# A nanobody against a Pseudomonas DUF3077 protein

The target is a DUF3077 domain-containing protein from Pseudomonas, possibly a single domain of it. Its site is largely helical and mixes acidic side chains with nonpolar patches.

Target sequence: MTDSEHSPDTDPHAPRRPSSIFLIDPDIDNHTLLEHACVSLASANVMAMDFARYLKGSQSDTLVGIQQLIMLGELAVNRALDKLDPP

Starting nanobody (VHH): QVQLQESGGGLVQAGDSLRLSCAASGRTFIIRGMGWFRQAPGKEREFVAGINRSGDSTHYADFVKGRFTISRDNVKNTVYLQMNSLKPEDTAVYYCAAKASSRNLDREDFYAYWGQGTQVTVSS

Backbone model:
Amino acid sequence: MTDSEHSPDTDPHAPRRPSSIFLIDPDIDNHTLLEHACVSLASANVMAMDFARYLKGSQSDTLVGIQQLIMLGELAVNRALDKLDPP
Amino acid sequence: QVQLQESGGGLVQAGDSLRLSCAASGRTFIIRGMGWFRQAPGKEREFVAGINRSGDSTHYADFVKGRFTISRDNVKNTVYLQMNSLKPEDTAVYYCAAKASSRNLDREDFYAYWGQGTQVTVSS
Repeated sequence: MTDSEHSPDTDPHAPRRPSSIFLIDPDIDNHTLLEHACVSLASANVMAMDFARYLKGSQSDTLVGIQQLIMLGELAVNRALDKLDPP
Repeated sequence: QVQLQESGGGLVQAGDSLRLSCAASGRTFIIRGMGWFRQAPGKEREFVAGINRSGDSTHYADFVKGRFTISRDNVKNTVYLQMNSLKPEDTAVYYCAAKASSRNLDREDFYAYWGQGTQVTVSS
């Protein structure tokens, strides 16, 4: 488990320009991008399941629901990776 | 979830062989690649060998030099690392890992699922 932290530099008071800010390497191919997404979602899934074990009642039910949404995202990314892998 | 369980580690003498096993369970249908990594005391974890789902694509770190062979048993969802001609410098904790893609089998950062590790100690 990596302990790296993301701190997106969002500033609601930044000058209003229609400029795009690239936060990801623009040369990155889709397969590599999706591999990173897959790892991130799988890690979030594990953390949510681990945390849910310490909760009771409606809080646990809510977190399990959130984990299931994360799992759906992970499965979608896995399906996209299948389509990109050579036969 | 995917769970990985290593076995087969132990203490051996230089020149001996060991066979490590890694059994995958859970949502194994999402796994397209599996690999072995190792970490010696005070060193960074490093890639050892990787294999795709069908078993027809394998990749080895340069230090392996034909001494280790990765293989898999599709019926048991198990991957093996046959380690021959072991040397003291092979002493490490060996980790099994799994990923959703058959590419980049040597990229540690693309493996989403990890086992607990098994100790291999090679005495001179």

Numbering runs sequentially along each chain and follows no antibody scheme. Target residues are labelled as such, and all others belong to the nanobody. Structures and outcomes alike are computed rather than measured, with each binding change reflecting how a structure prediction model rates that variant's interface.

The starting design meets the target through its CDR1 and CDR3 loops. Each round modifies the current lead, the best design so far, and is compared with it.

## CDR3 beside target Glu35

In round 1, Asn104→Val is predicted to weaken binding. The asparagine hydrogen-bonds to target Glu35, which a valine side chain cannot do. The variant has no reliable placement on the target, so blaming the missing bond is an inference.

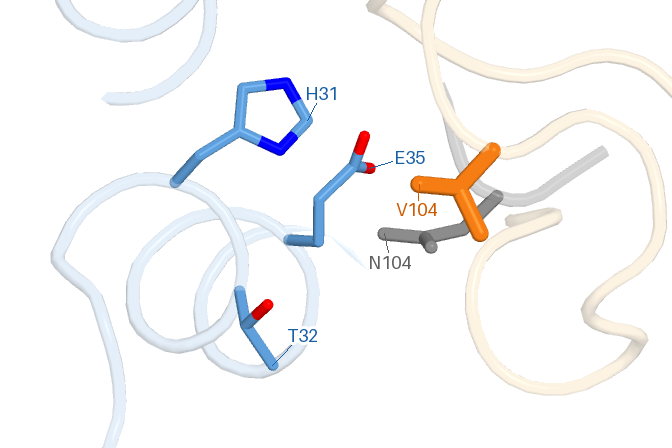
Asn104→Val near target His31, Thr32 and Glu35, with the old side chain gray, the new one orange and target residues blue. Dashes in these pictures mark polar contacts in a single prediction; a bond that most other predictions lack is treated as absent in the text.

Round 2 tries Asn104→Leu, which ranks lower. Leucine is closer to asparagine in shape but lacks its amide, suggesting that shape alone is insufficient beside target Glu35. Its contacts are also uncertain.

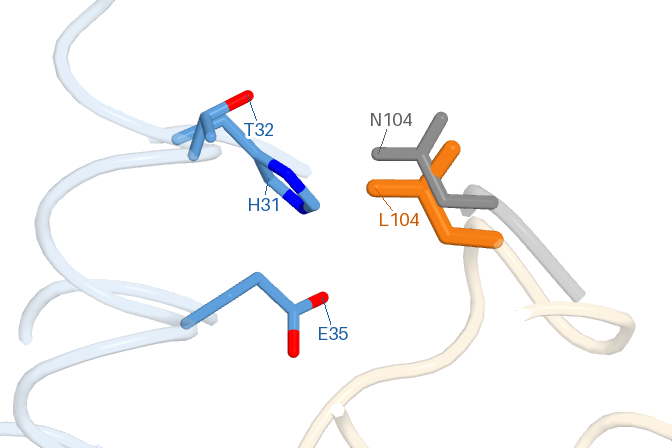
Asn104→Leu with target His31, Thr32 and Glu35.

With Ser101→Phe in round 3, predicted binding is far weaker. The small serine hydrogen-bonds to target His31 and rests against target Glu35. A phenyl ring removes the hydroxyl and may crowd the helix, although no dependable structure is available to show a clash.

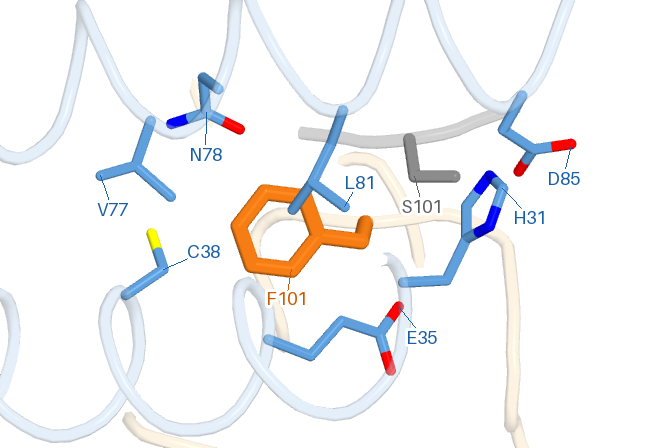
Ser101→Phe among target residues including His31, Glu35, Cys38 and Leu81.

Asn104→Phe, in round 4, is predicted to destabilize the complex. The binding geometry is again unresolved. Valine, leucine and phenylalanine differ in size but are all nonpolar, so the likeliest shared cost is the hydrogen bond to target Glu35.

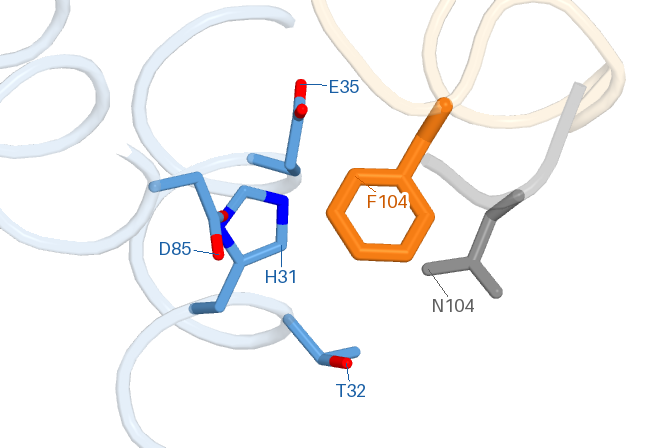
Asn104→Phe with target His31, Thr32, Glu35 and Asp85.

## CDR1 at target Leu75 and Asp82

Round 5 makes Arg32→Tyr, and the variant ranks lower. Arginine forms a salt bridge with target Asp82, an attraction between opposite charges that neutral tyrosine cannot reproduce. That loss is a plausible cause, but the model cannot place this variant with confidence.

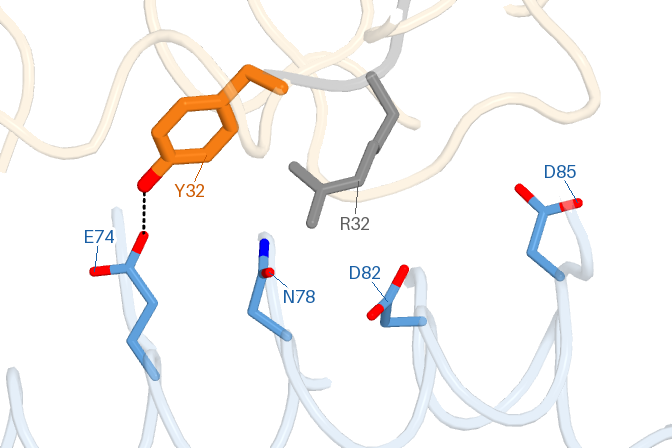
Arg32→Tyr with target Glu74, Asn78, Asp82 and Asp85.

Round 6 combines Phe29→Val and Arg32→His in CDR1 with Ser102→Thr and Phe110→Tyr in CDR3, and predicted binding is weaker. In the current lead, Phe29 lies against target Leu75, Arg32 pairs with target Asp82, Ser102 grazes target Asp85, and Phe110 covers target Thr32, Glu35 and His36. Reduced packing at position 29 or lost charge at 32 could matter, but the new arrangement is uncertain and no replacement can be singled out.

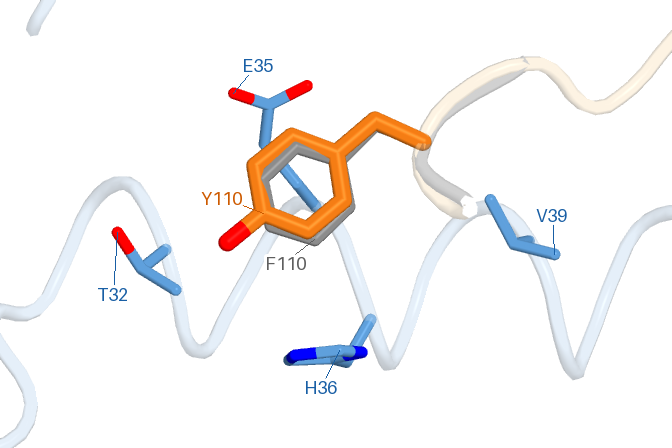
Phe110→Tyr, with the variant laid onto the earlier design's pose, beside target Thr32, Glu35, His36 and Val39.

## The end of CDR3, along the target helices

In round 7, Phe110→Arg is predicted to weaken binding greatly. The ring that lies across target Thr32, Glu35 and His36 gives way to a flexible, charged chain, and no trustworthy pose emerges. Despite the nearby acid, this spot seems to favor nonpolar packing.

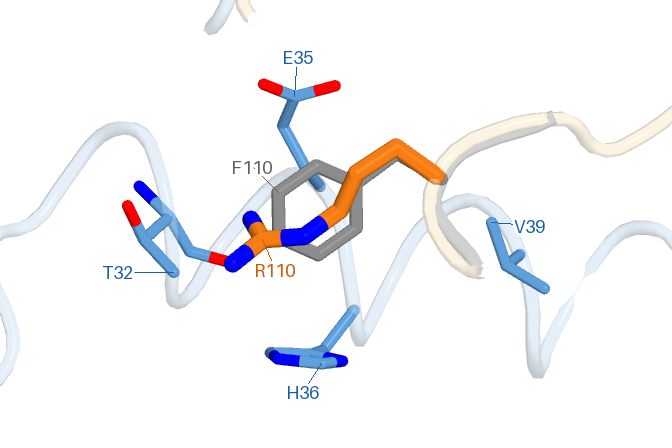
Phe110→Arg, with the variant laid onto the earlier design's pose, beside target Thr32, Glu35, His36 and Val39.

Phe110→Leu, in round 8, is predicted to strengthen binding. Leucine gives up contact with target Thr32 but stays against target Glu35 and His36. Meanwhile Ala112 gains packing with target Cys38, and Tyr113 with target Glu74. A smaller hydrophobic side chain may let its neighbors settle closer. This variant becomes the current lead.

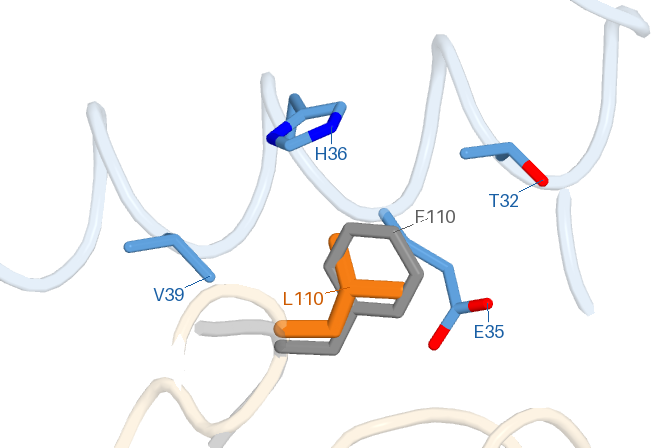
Phe110→Leu with target Thr32, Glu35, His36 and Val39.

Round 9 introduces Tyr113→Ser, which ranks lower. Tyrosine lies against target Ala42 and Glu74 and hydrogen-bonds to the latter. Serine also has a hydroxyl but appears too short to make lasting contact. Asn104 gains a hydrogen bond to target Thr32, while Ile30 and Arg32 lose theirs to target Asn78, and Ala112 leaves target Cys38.

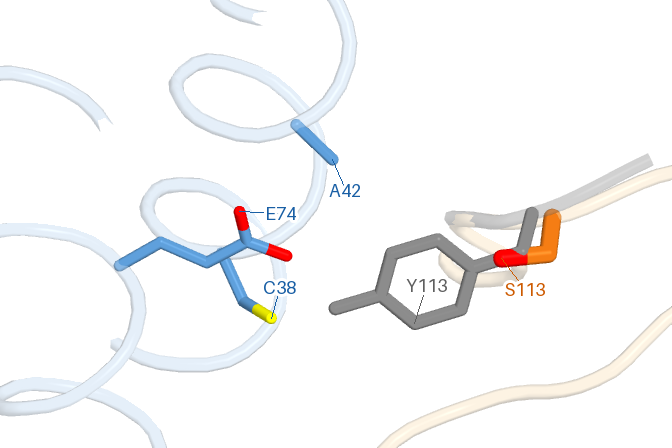
Tyr113→Ser with target Cys38, Ala42 and Glu74.

With Tyr113→Pro in round 10, predicted binding is much weaker. Proline keeps none of the tyrosine's contacts, and its constrained backbone may also distort the loop. Ala100 takes over from Ala112 against target Cys38, and Arg103 loses a hydrogen bond to the backbone of target Leu84.

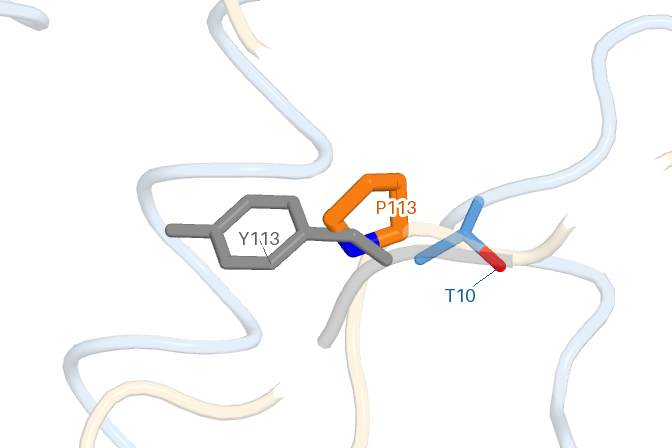
Tyr113→Pro, with the old binder laid onto the new pose and target Thr10 drawn.

## Around target Asn78 and the C-terminal tail

Round 11 tests Ile30→Arg in CDR1, which is predicted to destabilize the complex. Isoleucine sits against target Asn78 and hydrogen-bonds to it through the backbone. Arginine instead packs and forms a salt bridge with target Glu74, against which Tyr113 no longer packs. Hydrogen bonds from Arg32 to target Asn78 and from Arg103 to target Leu84 also disappear. A new salt bridge can apparently cost more than it brings.

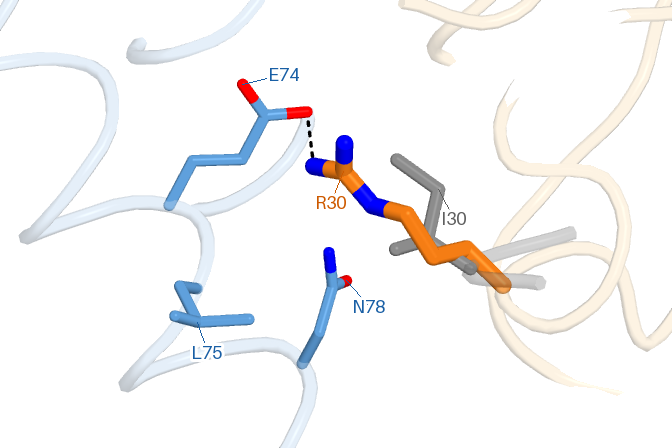
Ile30→Arg with target Glu74, Leu75 and Asn78.

Round 12 combines Arg53→Lys in CDR2 with Ser101→Gly, Ser102→Arg and Asp109→Glu in CDR3, and the design ranks higher. Where Ser102 hydrogen-bonds to target Asp85, arginine forms salt bridges with target Asp82 and Asp85, bonds to the latter's backbone, and packs against target Asp85 and Pro87. Gly101 trades serine's contacts with target His31 and Glu35 for a backbone hydrogen bond to that glutamate. Both before and after, position 53 has no lasting contact and position 109 only brushes target His36 and Val39.

Elsewhere, Ala100 replaces Ala112 against target Cys38 and Asn104 bonds to target Thr32, while Arg103 loses its bond to target Leu84 and Tyr113 its packing with target Glu74. A long, positive side chain reaching the acidic tail is an appealing explanation, but its contribution is not isolated. All four replacements carry forward.

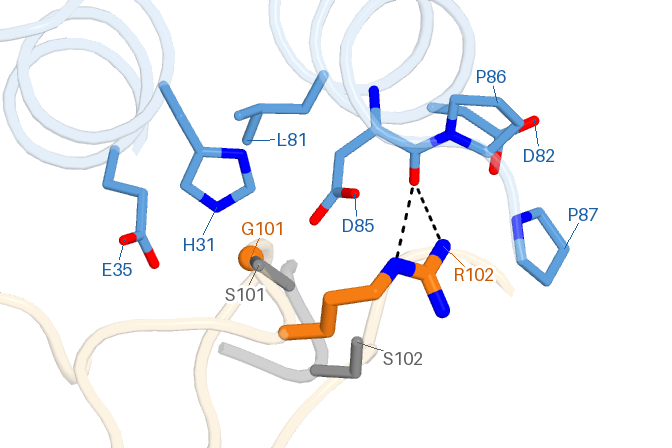
Ser102→Arg and Ser101→Gly with target residues including His31, Glu35, Asp82, Asp85 and Pro87.

## Across the CDR1 and CDR3 surface

In round 13, Leu105→Phe in CDR3 is predicted to stabilize the complex. Neither side chain touches the target consistently, and Gly101 loses its bond to target Glu35 while Arg102 loses its packing with target Asp85. The contacts do not explain this gain. Phe105 joins the current lead.

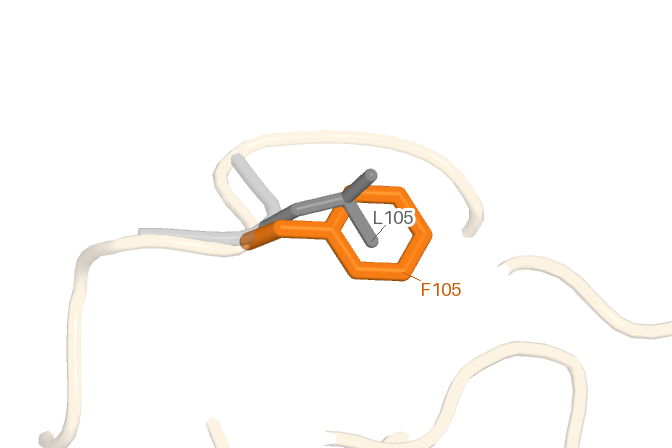
Leu105→Phe, with no target residue close enough to be drawn.

Ile30→Ser, in round 14, ranks far lower. Packing and a backbone hydrogen bond with target Asn78 dwindle to a glancing contact. Arg32 also loses its bond to target Asn78 and its packing with target Asp82, although Gly101 regains its bond to target Glu35. Together with the arginine result, this suggests that isoleucine's branched, nonpolar shape helps seat CDR1.

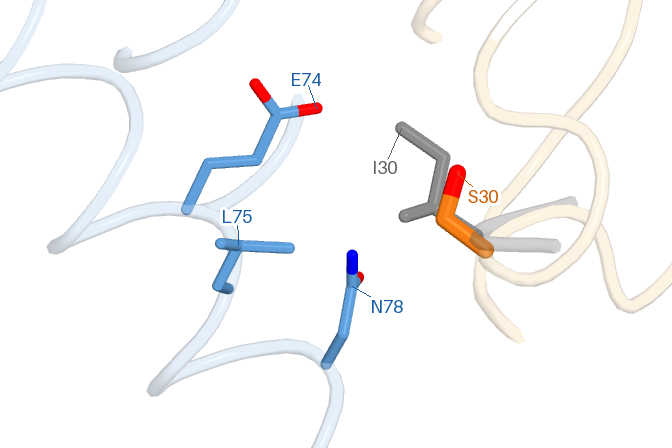
Ile30→Ser with target Glu74, Leu75 and Asn78.

Round 15 makes Leu110→Phe, and predicted binding is weaker. The original ring recovers contact with target Thr32, but Ala100 comes away from target Cys38. As in round 8, leucine seems to leave more room for neighboring residues to pack.

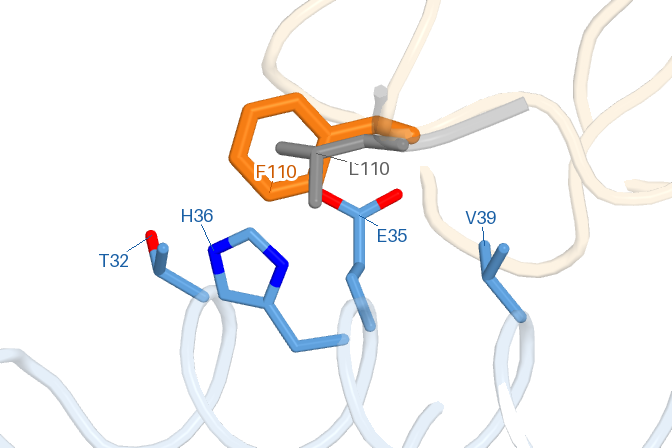
Leu110→Phe with target Thr32, Glu35, His36 and Val39.

In round 16, Arg32→Ser is predicted to weaken binding. Arginine hydrogen-bonds to target Asn78 and both packs and pairs its charge with target Asp82. Serine scarcely reaches that aspartate. Since the large but neutral tyrosine also ranks lower, charge probably matters along with length.

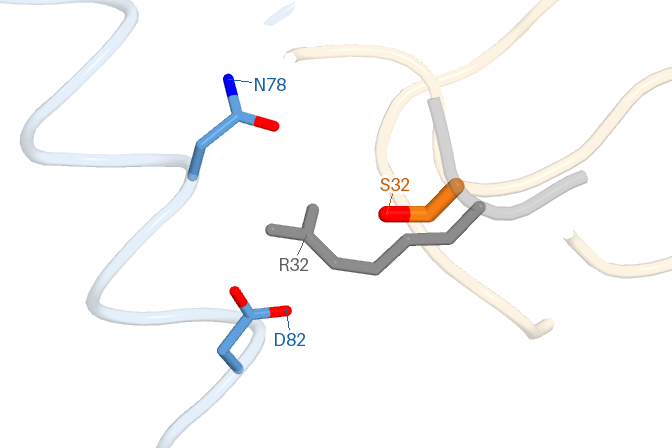
Arg32→Ser with target Asn78 and Asp82.

Round 17 applies Tyr113→Pro to the current lead, and it ranks lower. Packing with target Ala42 and the hydrogen bond to target Glu74 vanish, as does Arg32's packing with target Asp82. The penalty is milder than in round 10, suggesting that its size depends on the surrounding sequence.

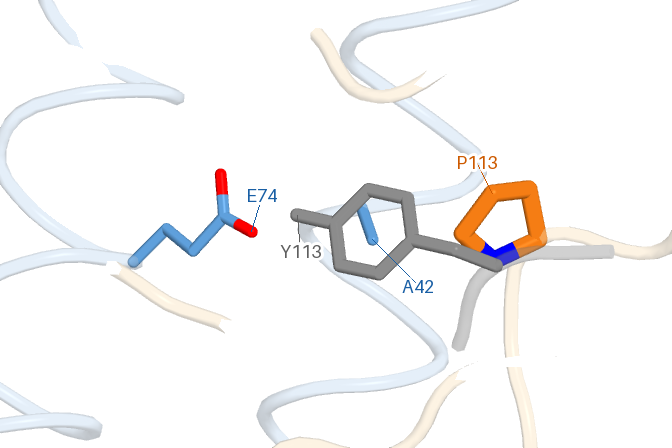
Tyr113→Pro with target Ala42 and Glu74.

## The whole interface

The best design comes from round 13 and carries Arg53→Lys, Ser101→Gly, Ser102→Arg, Leu105→Phe, Asp109→Glu and Phe110→Leu. It ranks far higher than the start, with moderate confidence in its predicted interface.

Final sequence: QVQLQESGGGLVQAGDSLRLSCAASGRTFIIRGMGWFRQAPGKEREFVAGINKSGDSTHYADFVKGRFTISRDNVKNTVYLQMNSLKPEDTAVYYCAAKAGRRNFDREELYAYWGQGTQVTVSS

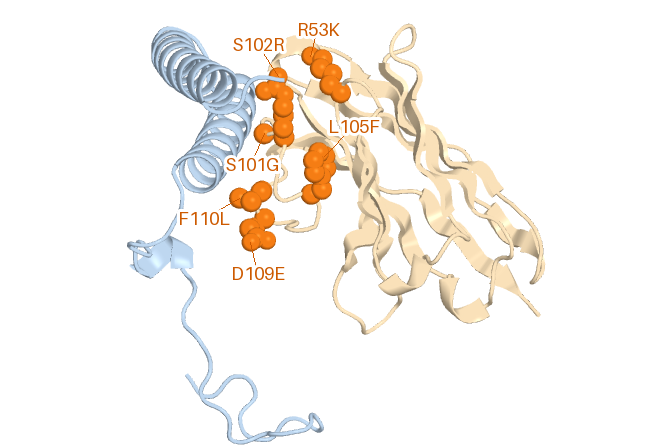
The final complex, with the target pale blue, the binder pale orange and side chains that differ from the start as orange spheres.

The predictions favor long, positive side chains facing the target's acids. Arg32 at target Asp82 has the most direct support. Arg102 reaches the same acid but is tested only within a group. The salt bridges from Arg27 to target Glu74, Lys99 to target Glu35 and Arg103 to target Asp85 fit the pattern, though those positions are never varied.

Among these charges, the predictions favor close fit: branched, nonpolar Ile30 against target Asn78, a hydrogen-bonding Asn104 at target Thr32 and Glu35, a medium-sized hydrophobic Leu110 over target Glu35 and His36, and Tyr113's ring and hydroxyl at target Ala42 and Glu74. Phe29 remains against target Leu75, and Phe105 is preferred for reasons the contacts leave open.

They disfavor a bulky ring at 101, nonpolar side chains at 104, neutral ones at 32, serine at 30, and serine or proline at 113. They also disfavor arginine at 30 or 110: even on this acidic surface, added positive charge appears to be a poor trade for nonpolar packing.